# Learning a nanobody interface on the ParE toxin, one substitution at a time

Target, the ParE toxin of an archaeal ParDE toxin-antitoxin system: MLLNIMYEIRSIPLFDDVFSKIIPLNKQDDFKRRILKLSENPYAGKPLGYKYLREIKLDKFRVYYMVFDKEVIVLLITVSDKKTQKKTIDFIKQNTHLFKEIVKNINNKGVM

Binder, the starting nanobody: QVQLQESGGGLVQAGGSLRLSCAASGNTDSISFMGWYRQAPGKEREFVAGIFYSEPIKADSVKGRFTISRDNAKNTVYLQMNSLKPEDTAVYYCAAFPYTPPGTYWGQGTQVTVSS

Predicted starting complex, target first:
Amino acid sequence: MLLNIMYEIRSIPLFDDVFSKIIPLNKQDDFKRRILKLSENPYAGKPLGYKYLREIKLDKFRVYYMVFDKEVIVLLITVSDKKTQKKTIDFIKQNTHLFKEIVKNINNKGVM
Amino acid sequence: QVQLQESGGGLVQAGGSLRLSCAASGNTDSISFMGWYRQAPGKEREFVAGIFYSEPIKADSVKGRFTISRDNAKNTVYLQMNSLKPEDTAVYYCAAFPYTPPGTYWGQGTQVTVSS
């Protein structure tokens, strides 16, 4: 049996900021551990119209991320609760080009 | 809750330059991104350039020709457009993305027309 390829989990400042503000402090370590499982199974989340754009559900919250197979990166985009889910998905879909450009800059500045 | 005012558009000959400005007012504290999109007739609105937190980001089509900058004290972003081509002709919209609550705010747009 071949070993799974491990994706690097990276976040953008938007994710870090929103996660710290809306996820209860006593759940943040557990949620981070559950998010890290994406490194072994990046496609575990529900697709959001594109194969590379996914959400996972962590209790009442959703974590949104993009999978970059060539770069072997999972990019954490942002978080929502159920009430703001639709607006958050619409925002992400409108701006996927922005997040793709961010990954290009990560690749260029740092060694994968 | 966020108002955006663009300025600086106009008519210019190919090879020329223009500088667009966009000032944000209202509830600006949670704006994570400010930048520029454009829409040519019959086409979808497309990203041009912006500043995400402190990082300038540009579409490939404008790298080397356009420069994005920000004056945080004025909550204003500037798009310096050099070496303009007729295909840059579009209505240019300023956008701001607050995250609390998440949303997208647009200016009314400013016309840029590049004649050959």
């Amino acid at each position: 049996m071949l070993l799974n390829i491990m994706y690097e989990i990276r976040s953008i400042p938007l994710f870090d900021d929103v996660f710290s503000k809306i996820i209860p402090l006593n759940k943040q370590d557990d949620f981070k551990r559950r998010i890290l499982k994406l490194s072994e199974n990046p496609y575990a989340g529900k697709p959001l119209g594109y194969k590379y754009l996914r959400e996972i559900k962590l209790d009442k919250f959703r974590v949104y991320y993009m999978v970059f197979d060539k770069e072997v990166i999972v990019l954490l985009i942002t978080v929502s609760d159920k009430k703001t889910q639709k607006k958050t998905i619409d925002f992400i879909k409108q701006n996927t080009h922005l997040f793709k450009e961010i990954v290009k800059n990560i690749n260029n500045k740092g060694v994968m | 809750q966020v108002q955006l005012q663009e300025s600086g558009g106009g008519l210019v000959q190919a090879g020329g330059s223009l500088r667009l400005s966009c000032a944000a007012s209202g509830n600006t504290d949670s704006i994570s991104f400010m930048g520029w999109y454009r829409q040519a007739p019959g086409k979808e609105r497309e990203f041009v350039a912006g500043i995400f937190y402190s990082e300038p980001i540009k579409a490939d089509s404008v790298k080397g020709r356009f420069t994005i900058s920000r004056d945080n004290a004025k909550n204003t972003v500037y798009l310096q457009m050099n070496s303009l081509k007729p295909e840059d002709t579009a209505v240019y919209y300023c956008a701001a993305f607050p995250y609390t609550p998440p949303g997208t705010y647009w200016g009314q747009g400013t016309q840029v027309t590049v004649s050959s």

Both chains are numbered sequentially from their first residue, so the nanobody numbers follow no antibody scheme. Every structure and every binding effect here is a computational prediction; nothing has been measured in the laboratory.

The site on the target is mostly helical, running from Pro13 to Ile22 and again from Lys87 to Asn105. Greasy residues (Leu14, Val18, Phe91, Leu98, Ile102) sit among acids (Asp17, Glu101) and lysines (Lys21, Lys87, Lys104). The starting binder covers it with CDR2, CDR3 and a few framework residues.

Each step changes the best design so far. Substitutions are kept only if the predicted binding improves; otherwise the design stays as it was.

## CDR2 and the aromatic residues of CDR3

Does p.Phe52Gln favour binding or disfavour it?

Prediction: It disfavours it, by a large margin. Phe52, in CDR2, packs on the target's Ile12, Pro13, Leu14 and Ile102. With Gln52 the model finds no binding pose it can trust, so there are no new contacts to read. A likely reason is that a polar side chain suits this greasy patch poorly.

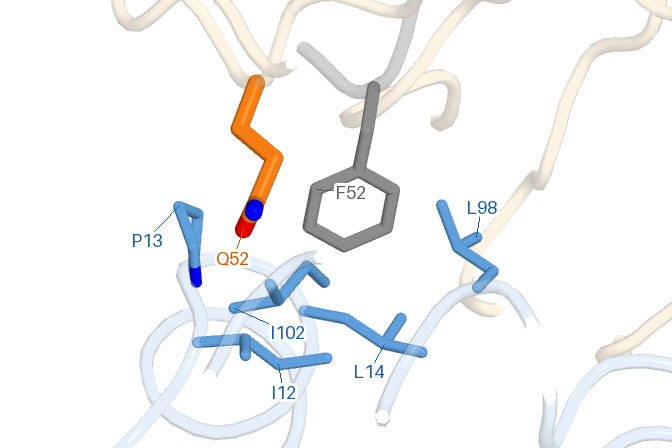
Close-up of p.Phe52Gln near the target's Ile12, Pro13, Leu14, Leu98 and Ile102, with the old side chain gray, the new one orange and the target's residues blue. Each close-up shows one of several predicted models, with close polar atoms joined by dashes; the text counts only contacts that most of the models share.

Does the p.Ile57Thr + p.Phe97His + p.Pro102Lys variant outperform the best design so far at binding?

Prediction: No, it underperforms badly. In CDR2, Ile57 packs on the target's Leu98, Glu101 and Ile102. In CDR3, Phe97 packs on Phe91 and Asn95, and Pro102 on Thr84. The variant has no reliable pose. All three replacements are more polar, which probably costs greasy contact, but the blame can't be divided among them.

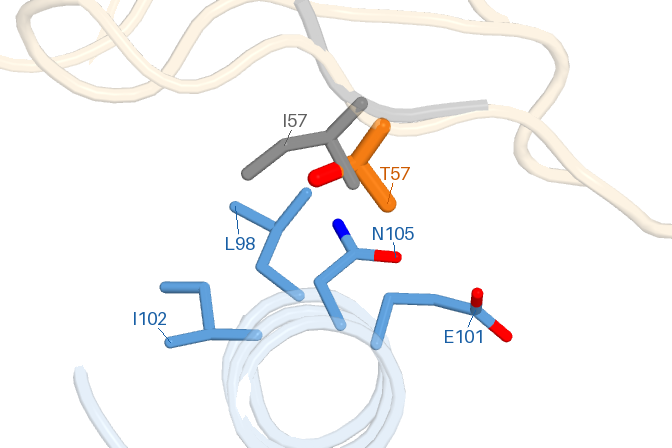
Close-up of p.Ile57Thr, with the target's Leu98, Glu101, Ile102 and Asn105.

What is p.Tyr53His + p.Phe97His + p.Tyr99Phe likely to do to binding?

Prediction: Greatly diminish it. Tyr53 in CDR2 packs on the target's Pro13 and Leu14 and hydrogen-bonds to Asp17. Tyr99 in CDR3 packs on Leu14, Asp17, Val18 and Lys21, with hydrogen bonds to Asp17 and Lys21. Again no dependable pose emerges. Phe99 lacks the hydroxyl needed for those hydrogen bonds, which may contribute, alongside the changes at 53 and 97.

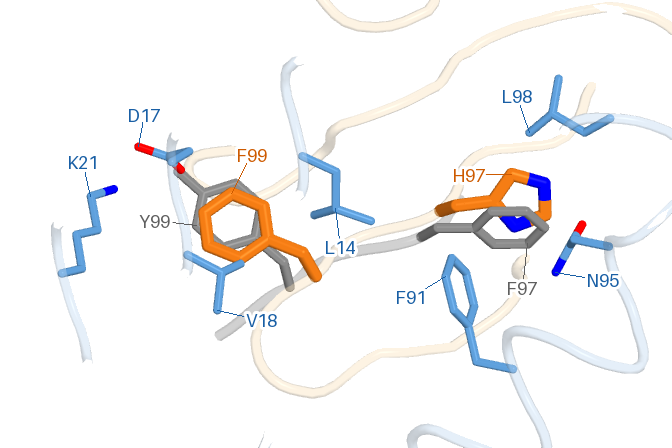
Close-up of p.Phe97His and p.Tyr99Phe, with the target's Leu14, Asp17, Val18, Lys21, Phe91, Asn95 and Leu98.

## Position 53 and the edge of CDR2

Real talk: is p.Tyr53Arg + p.Pro102Ala bad news for binding?

Prediction: No, good news: binding rises by a large margin, and both substitutions are carried forward. Arg53 trades Tyr53's contacts for a salt bridge with the target's Asp17, a natural match of opposite charges. Ala102 packs on Thr88 and Phe91 instead of Thr84. The backbones of Phe47 and Asp60 also gain hydrogen bonds, to His97 and Glu101. The two changes arrive together, so their shares are unknown.

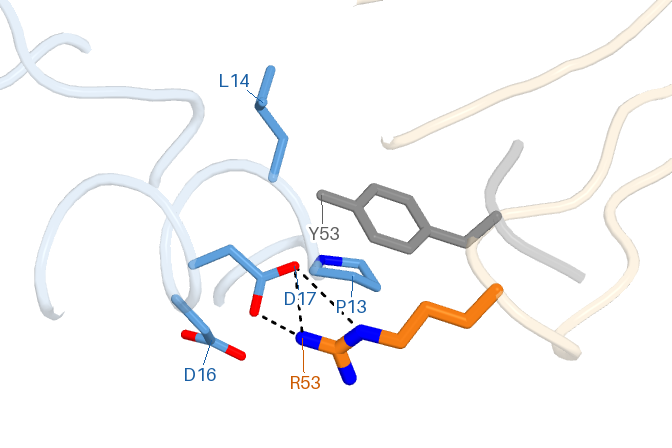
Close-up of p.Tyr53Arg, with the target's Pro13, Leu14, Asp16 and Asp17.

Would p.Ala59Leu tighten or loosen the grip on the target?

Prediction: Loosen it. Ala59, at the end of CDR2, packs on the target's Glu101. Leu59 only grazes Leu98, Ile102 and Asn105, and the backbone hydrogen bonds from Phe47 and Asp60 disappear. The bulkier side chain perhaps disturbs a close fit. Ala59 stays.

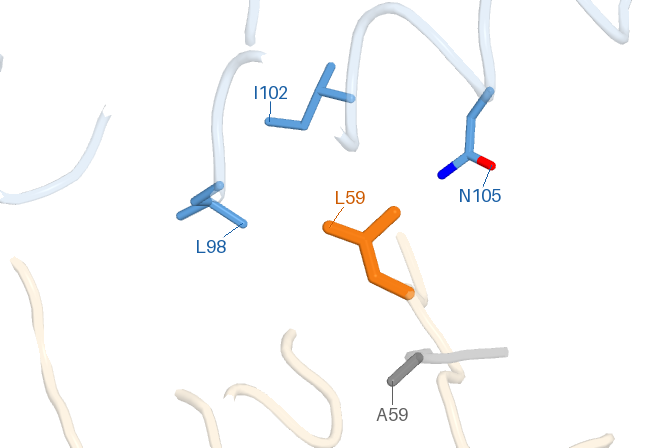
Close-up of p.Ala59Leu, the old binder laid onto the new pose, with the target's Leu98, Ile102 and Asn105.

## Along CDR3

Does p.Phe97Pro + p.Thr100Val + p.Pro101Met favour binding or disfavour it?

Prediction: It strongly disfavours it. Phe97 now packs on the target's Phe91, Asn95 and Leu98; Thr100 lightly meets Val18, and Pro101 packs on Lys87. The variant yields no pose worth trusting. Losing the aromatic ring at 97 is a plausible cause, though three changes are tangled together.

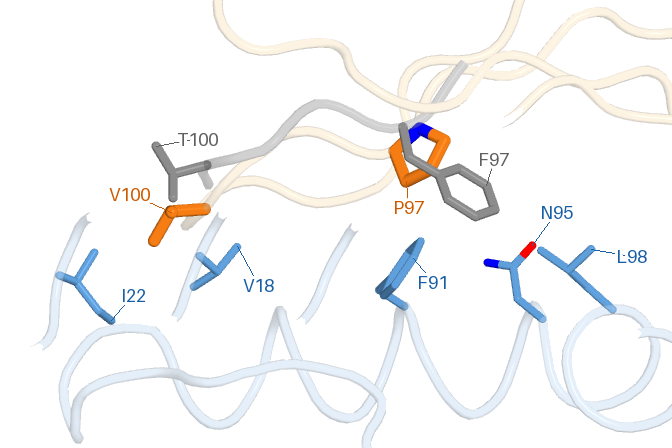
Close-up of p.Phe97Pro and p.Thr100Val, with the target's Val18, Ile22, Phe91, Asn95 and Leu98.

Does the p.Gly103Thr variant outperform the best design so far at binding?

Prediction: Yes, it outperforms, and Thr103 joins the design. Gly103 makes slight contact with the target's Phe91; Thr103 lightly touches both Phe91 and Lys87. Nearby, Thr104 gains a hydrogen bond to Gln94, and in CDR2 Phe52 now packs on Leu98. The direct gain is small, so the benefit may come partly from these neighbours.

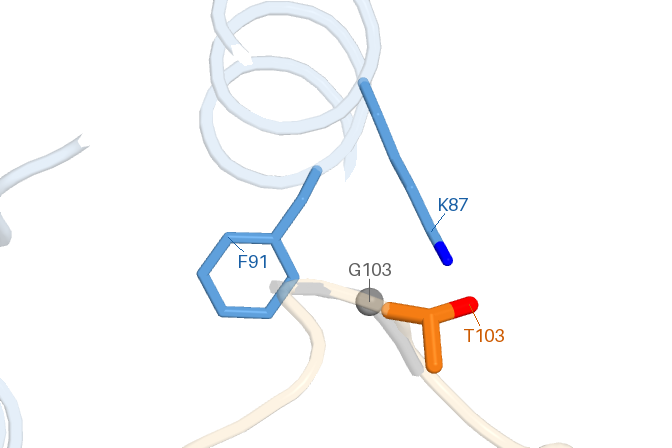
Close-up of p.Gly103Thr, with the target's Lys87 and Phe91.

## The outer side of CDR2, and CDR3 beside it

What is p.Glu55Ser + p.Lys58Tyr likely to do to binding?

Prediction: Likely nothing much, so neither is adopted. Residue 55 has no lasting contact with the target before or after. Lys58 offers a backbone hydrogen bond to Asn105; Tyr58 loses it and merely skims Glu101 and Asn105, while Ile57 picks up packing on Glu101. Small losses and gains may cancel.

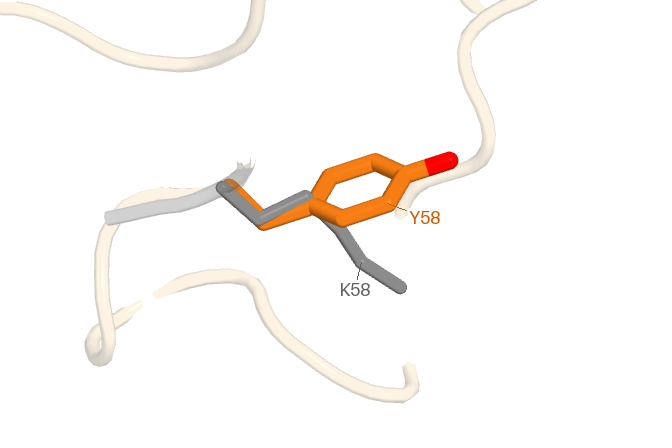
Close-up of p.Lys58Tyr, with no target residue near enough to be drawn.

Real talk: is p.Ala102Leu bad news for binding?

Prediction: Yes, binding suffers. Ala102 packs on the target's Thr88 and Phe91. Leu102 keeps Phe91, gives up Thr88 and reaches Leu14 and Thr78. More greasy contact does not help here; perhaps the spot favours a small side chain.

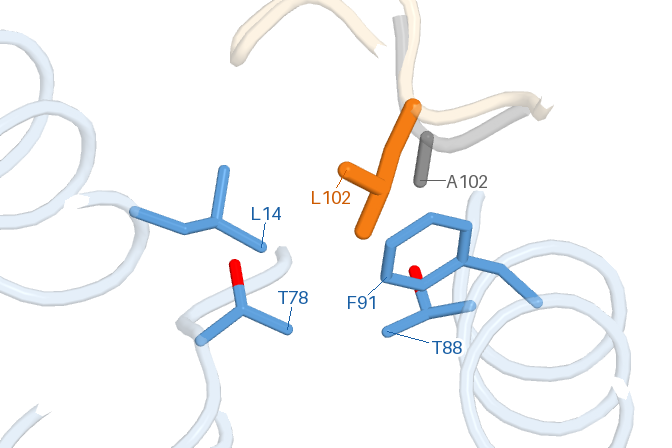
Close-up of p.Ala102Leu, with the target's Leu14, Thr78, Thr88 and Phe91.

Would p.Lys58Tyr, on its own this time, tighten or loosen the grip on the target?

Prediction: Neither, likely, and Lys58 remains. The backbone hydrogen bond to the target's Asn105 goes, as before, and Ile57 again packs on Glu101, while Phe52 lets go of Leu98. The Lys58 side chain has no listed role at the interface, which fits its tolerance of replacement.

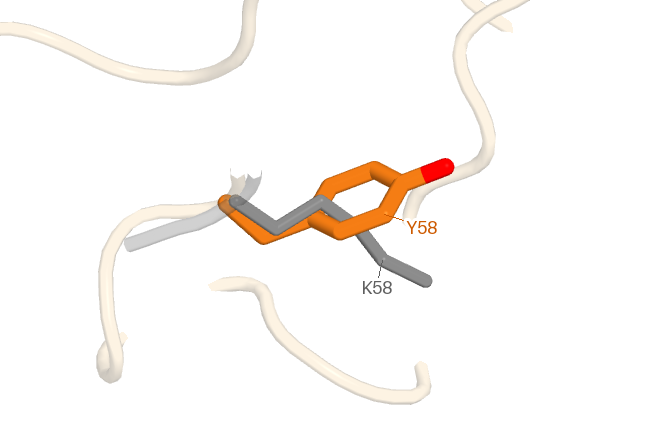
Close-up of p.Lys58Tyr as a single substitution, with no target residue near enough to be drawn.

Does p.Glu55Ser + p.Lys58Tyr + p.Phe97Leu favour binding or disfavour it?

Prediction: It disfavours it. The first two substitutions, tried as a pair on this same design, are about neutral, so the drop points to Phe97Leu. Phe97 packs on the target's Leu14, Phe91, Asn95 and Leu98; Leu97 keeps only Phe91 and Asn95. A smaller side chain without a ring probably covers less of the greasy surface.

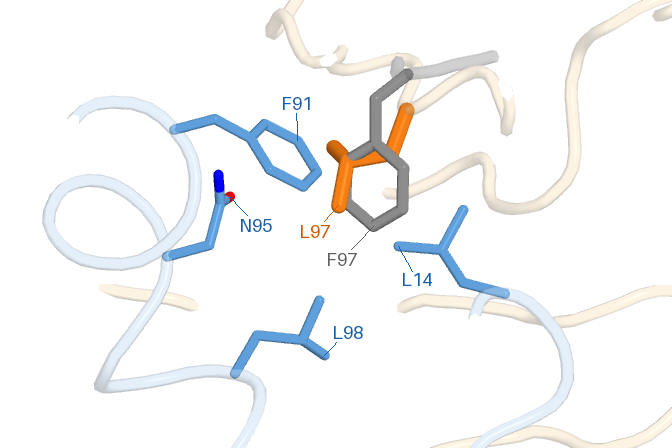
Close-up of p.Phe97Leu, with the target's Leu14, Phe91, Asn95 and Leu98.

## Across the three loops

Does the p.Ile57Phe + p.Phe97Thr + p.Tyr99Asn variant outperform the best design so far at binding?

Prediction: No, it falls far short. Ile57 packs on the target's Ile102, Phe97 on its four partners, and Tyr99 on Asp17. No credible pose survives the change. Two aromatic side chains in CDR3 give way to small polar ones, a likely loss of packing, but the effect of Phe57 can't be separated out.

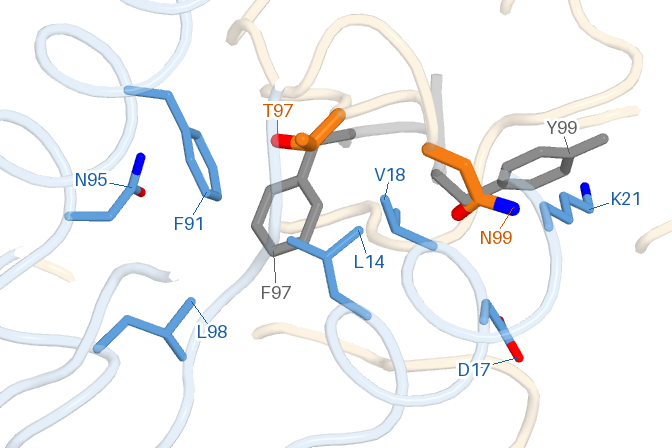
Close-up of p.Phe97Thr and p.Tyr99Asn, with the target's Leu14, Asp17, Val18, Lys21, Phe91, Asn95 and Leu98.

What is p.Ser32Val + p.Ala102Ile + p.Thr104Gln likely to do to binding?

Prediction: Diminish it. In CDR1, Val32 packs on the target's Pro13 and Leu14, where Ser32 only brushes Leu14. Ile102 swaps Thr88 for Leu14 and Lys87. Gln104 hydrogen-bonds to Asn95 but drops Gln94, and Tyr37 loses its own hydrogen bond to Asn95. The lost polar contacts may outweigh the added packing; no single substitution can be blamed.

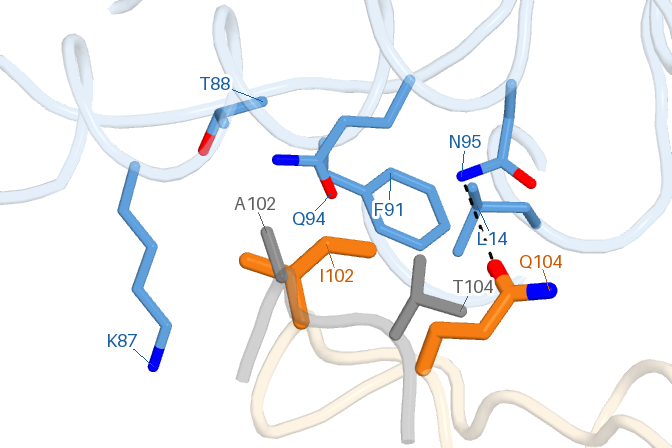
Close-up of p.Ala102Ile and p.Thr104Gln, with the target's Leu14, Lys87, Thr88, Phe91, Gln94 and Asn95.

Real talk: is p.Phe52Met + p.Glu55Ser + p.Thr100Leu bad news for binding?

Prediction: No, good news: binding rises, and all three are carried forward. Met52 keeps the target's Pro13 and Ile102 and exchanges Leu98 for Ile12. Leu100 packs on Val18, where Thr100 has no steady partner. Residue 55 still touches nothing consistently. Greasy side chains at 52 and 100 suit greasy neighbours, though the three contributions are not separated.

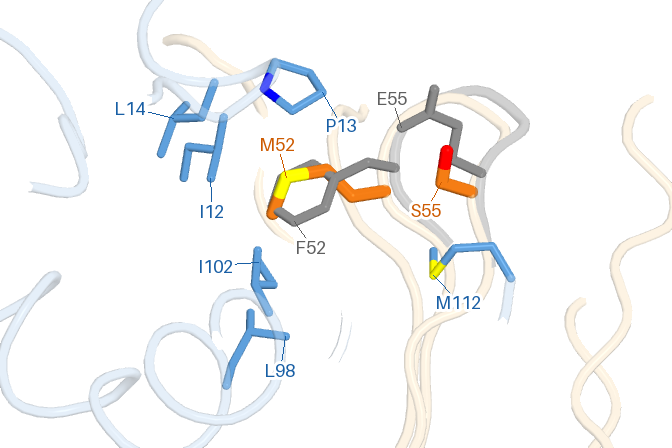
Close-up of p.Phe52Met and p.Glu55Ser, with the target's Ile12, Pro13, Leu14, Leu98, Ile102 and Met112.

Would p.Ser32Asn + p.Pro98Leu tighten or loosen the grip on the target?

Prediction: Loosen it, considerably. Yet Asn32 gains contacts: packing on the target's Leu14, a hydrogen bond to that residue's backbone, and another to Asp17. In CDR3, the binder's Pro98 lightly touches Leu14, and its replacement has no steady contact. Leu100 shifts from Val18 to Ile22. These contacts do not explain so large a fall.

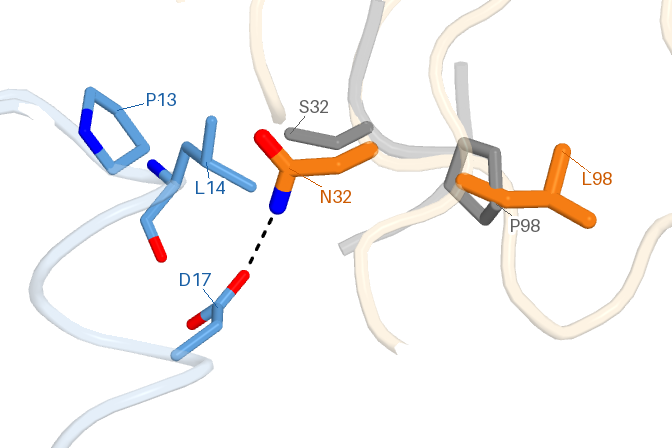
Close-up of p.Ser32Asn and p.Pro98Leu, with the target's Pro13, Leu14 and Asp17.

Does p.Phe97Leu + p.Tyr99Gly favour binding or disfavour it?

Prediction: It disfavours it. Leu97 holds only the target's Phe91, losing Asn95 and Leu98. Tyr99 packs on Asp17, Val18 and Lys21; Gly99, with no side chain, just brushes Leu14 and Val18. Ser32 gains contacts with Leu14 and Asp17, which evidently don't make up for the predicted loss.

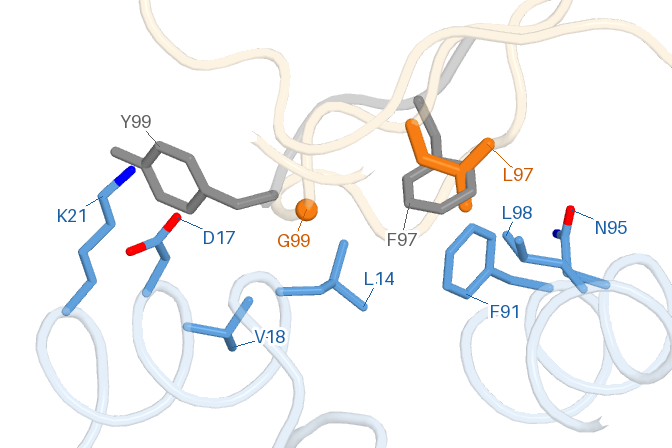
Close-up of p.Phe97Leu and p.Tyr99Gly, with the target's Leu14, Asp17, Val18, Lys21, Phe91, Asn95 and Leu98.

## The whole interface

The best design overall is the one holding Met52, Arg53, Ser55, Leu100, Ala102 and Thr103. It is predicted to bind far better than the starting nanobody, with a confidently modelled interface.

Final binder: QVQLQESGGGLVQAGGSLRLSCAASGNTDSISFMGWYRQAPGKEREFVAGIMRSSPIKADSVKGRFTISRDNAKNTVYLQMNSLKPEDTAVYYCAAFPYLPATTYWGQGTQVTVSS

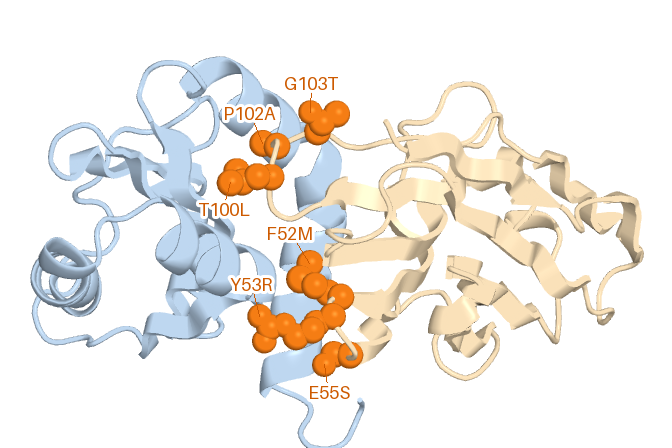
The whole final complex, target pale blue and binder pale orange, with the side chains that differ from the start shown as orange spheres.

## What this target wants from a binder

The predictions favor a large aromatic residue at binder position 97, against the target's Phe91, Asn95 and Leu98. Phe is the one to keep: Leu appears weaker, and His, Pro and Thr occur only in combinations that fare worse. Tyr99 also looks valuable beside Asp17, Val18 and Lys21, although Phe, Asn and Gly were never tested there alone.

Position 52 calls for a greasy side chain near Pro13 and Ile102. Phe and Met both serve, while Gln is strongly disfavoured. Ile57 is best left alone, since Thr and Phe appear only in failing sets. Leu100, facing Val18, is promising but unproven by itself.

Arg53 pairs sensibly with Asp17, though its gain came together with Ala102. Keep positions 59 and 102 small: Leu is predicted to hurt at either one. Thr103 is favoured on its own, and Thr104 is worth keeping for its hydrogen bonds to Gln94 and Asn95. Positions 55 and 58 look tolerant.

Above all, avoid polar replacements on the greasy patches, and don't assume that added contacts mean stronger predicted binding. Asn32 with Leu98 in the binder, and Leu102 alone, both gain contacts and still lose ground.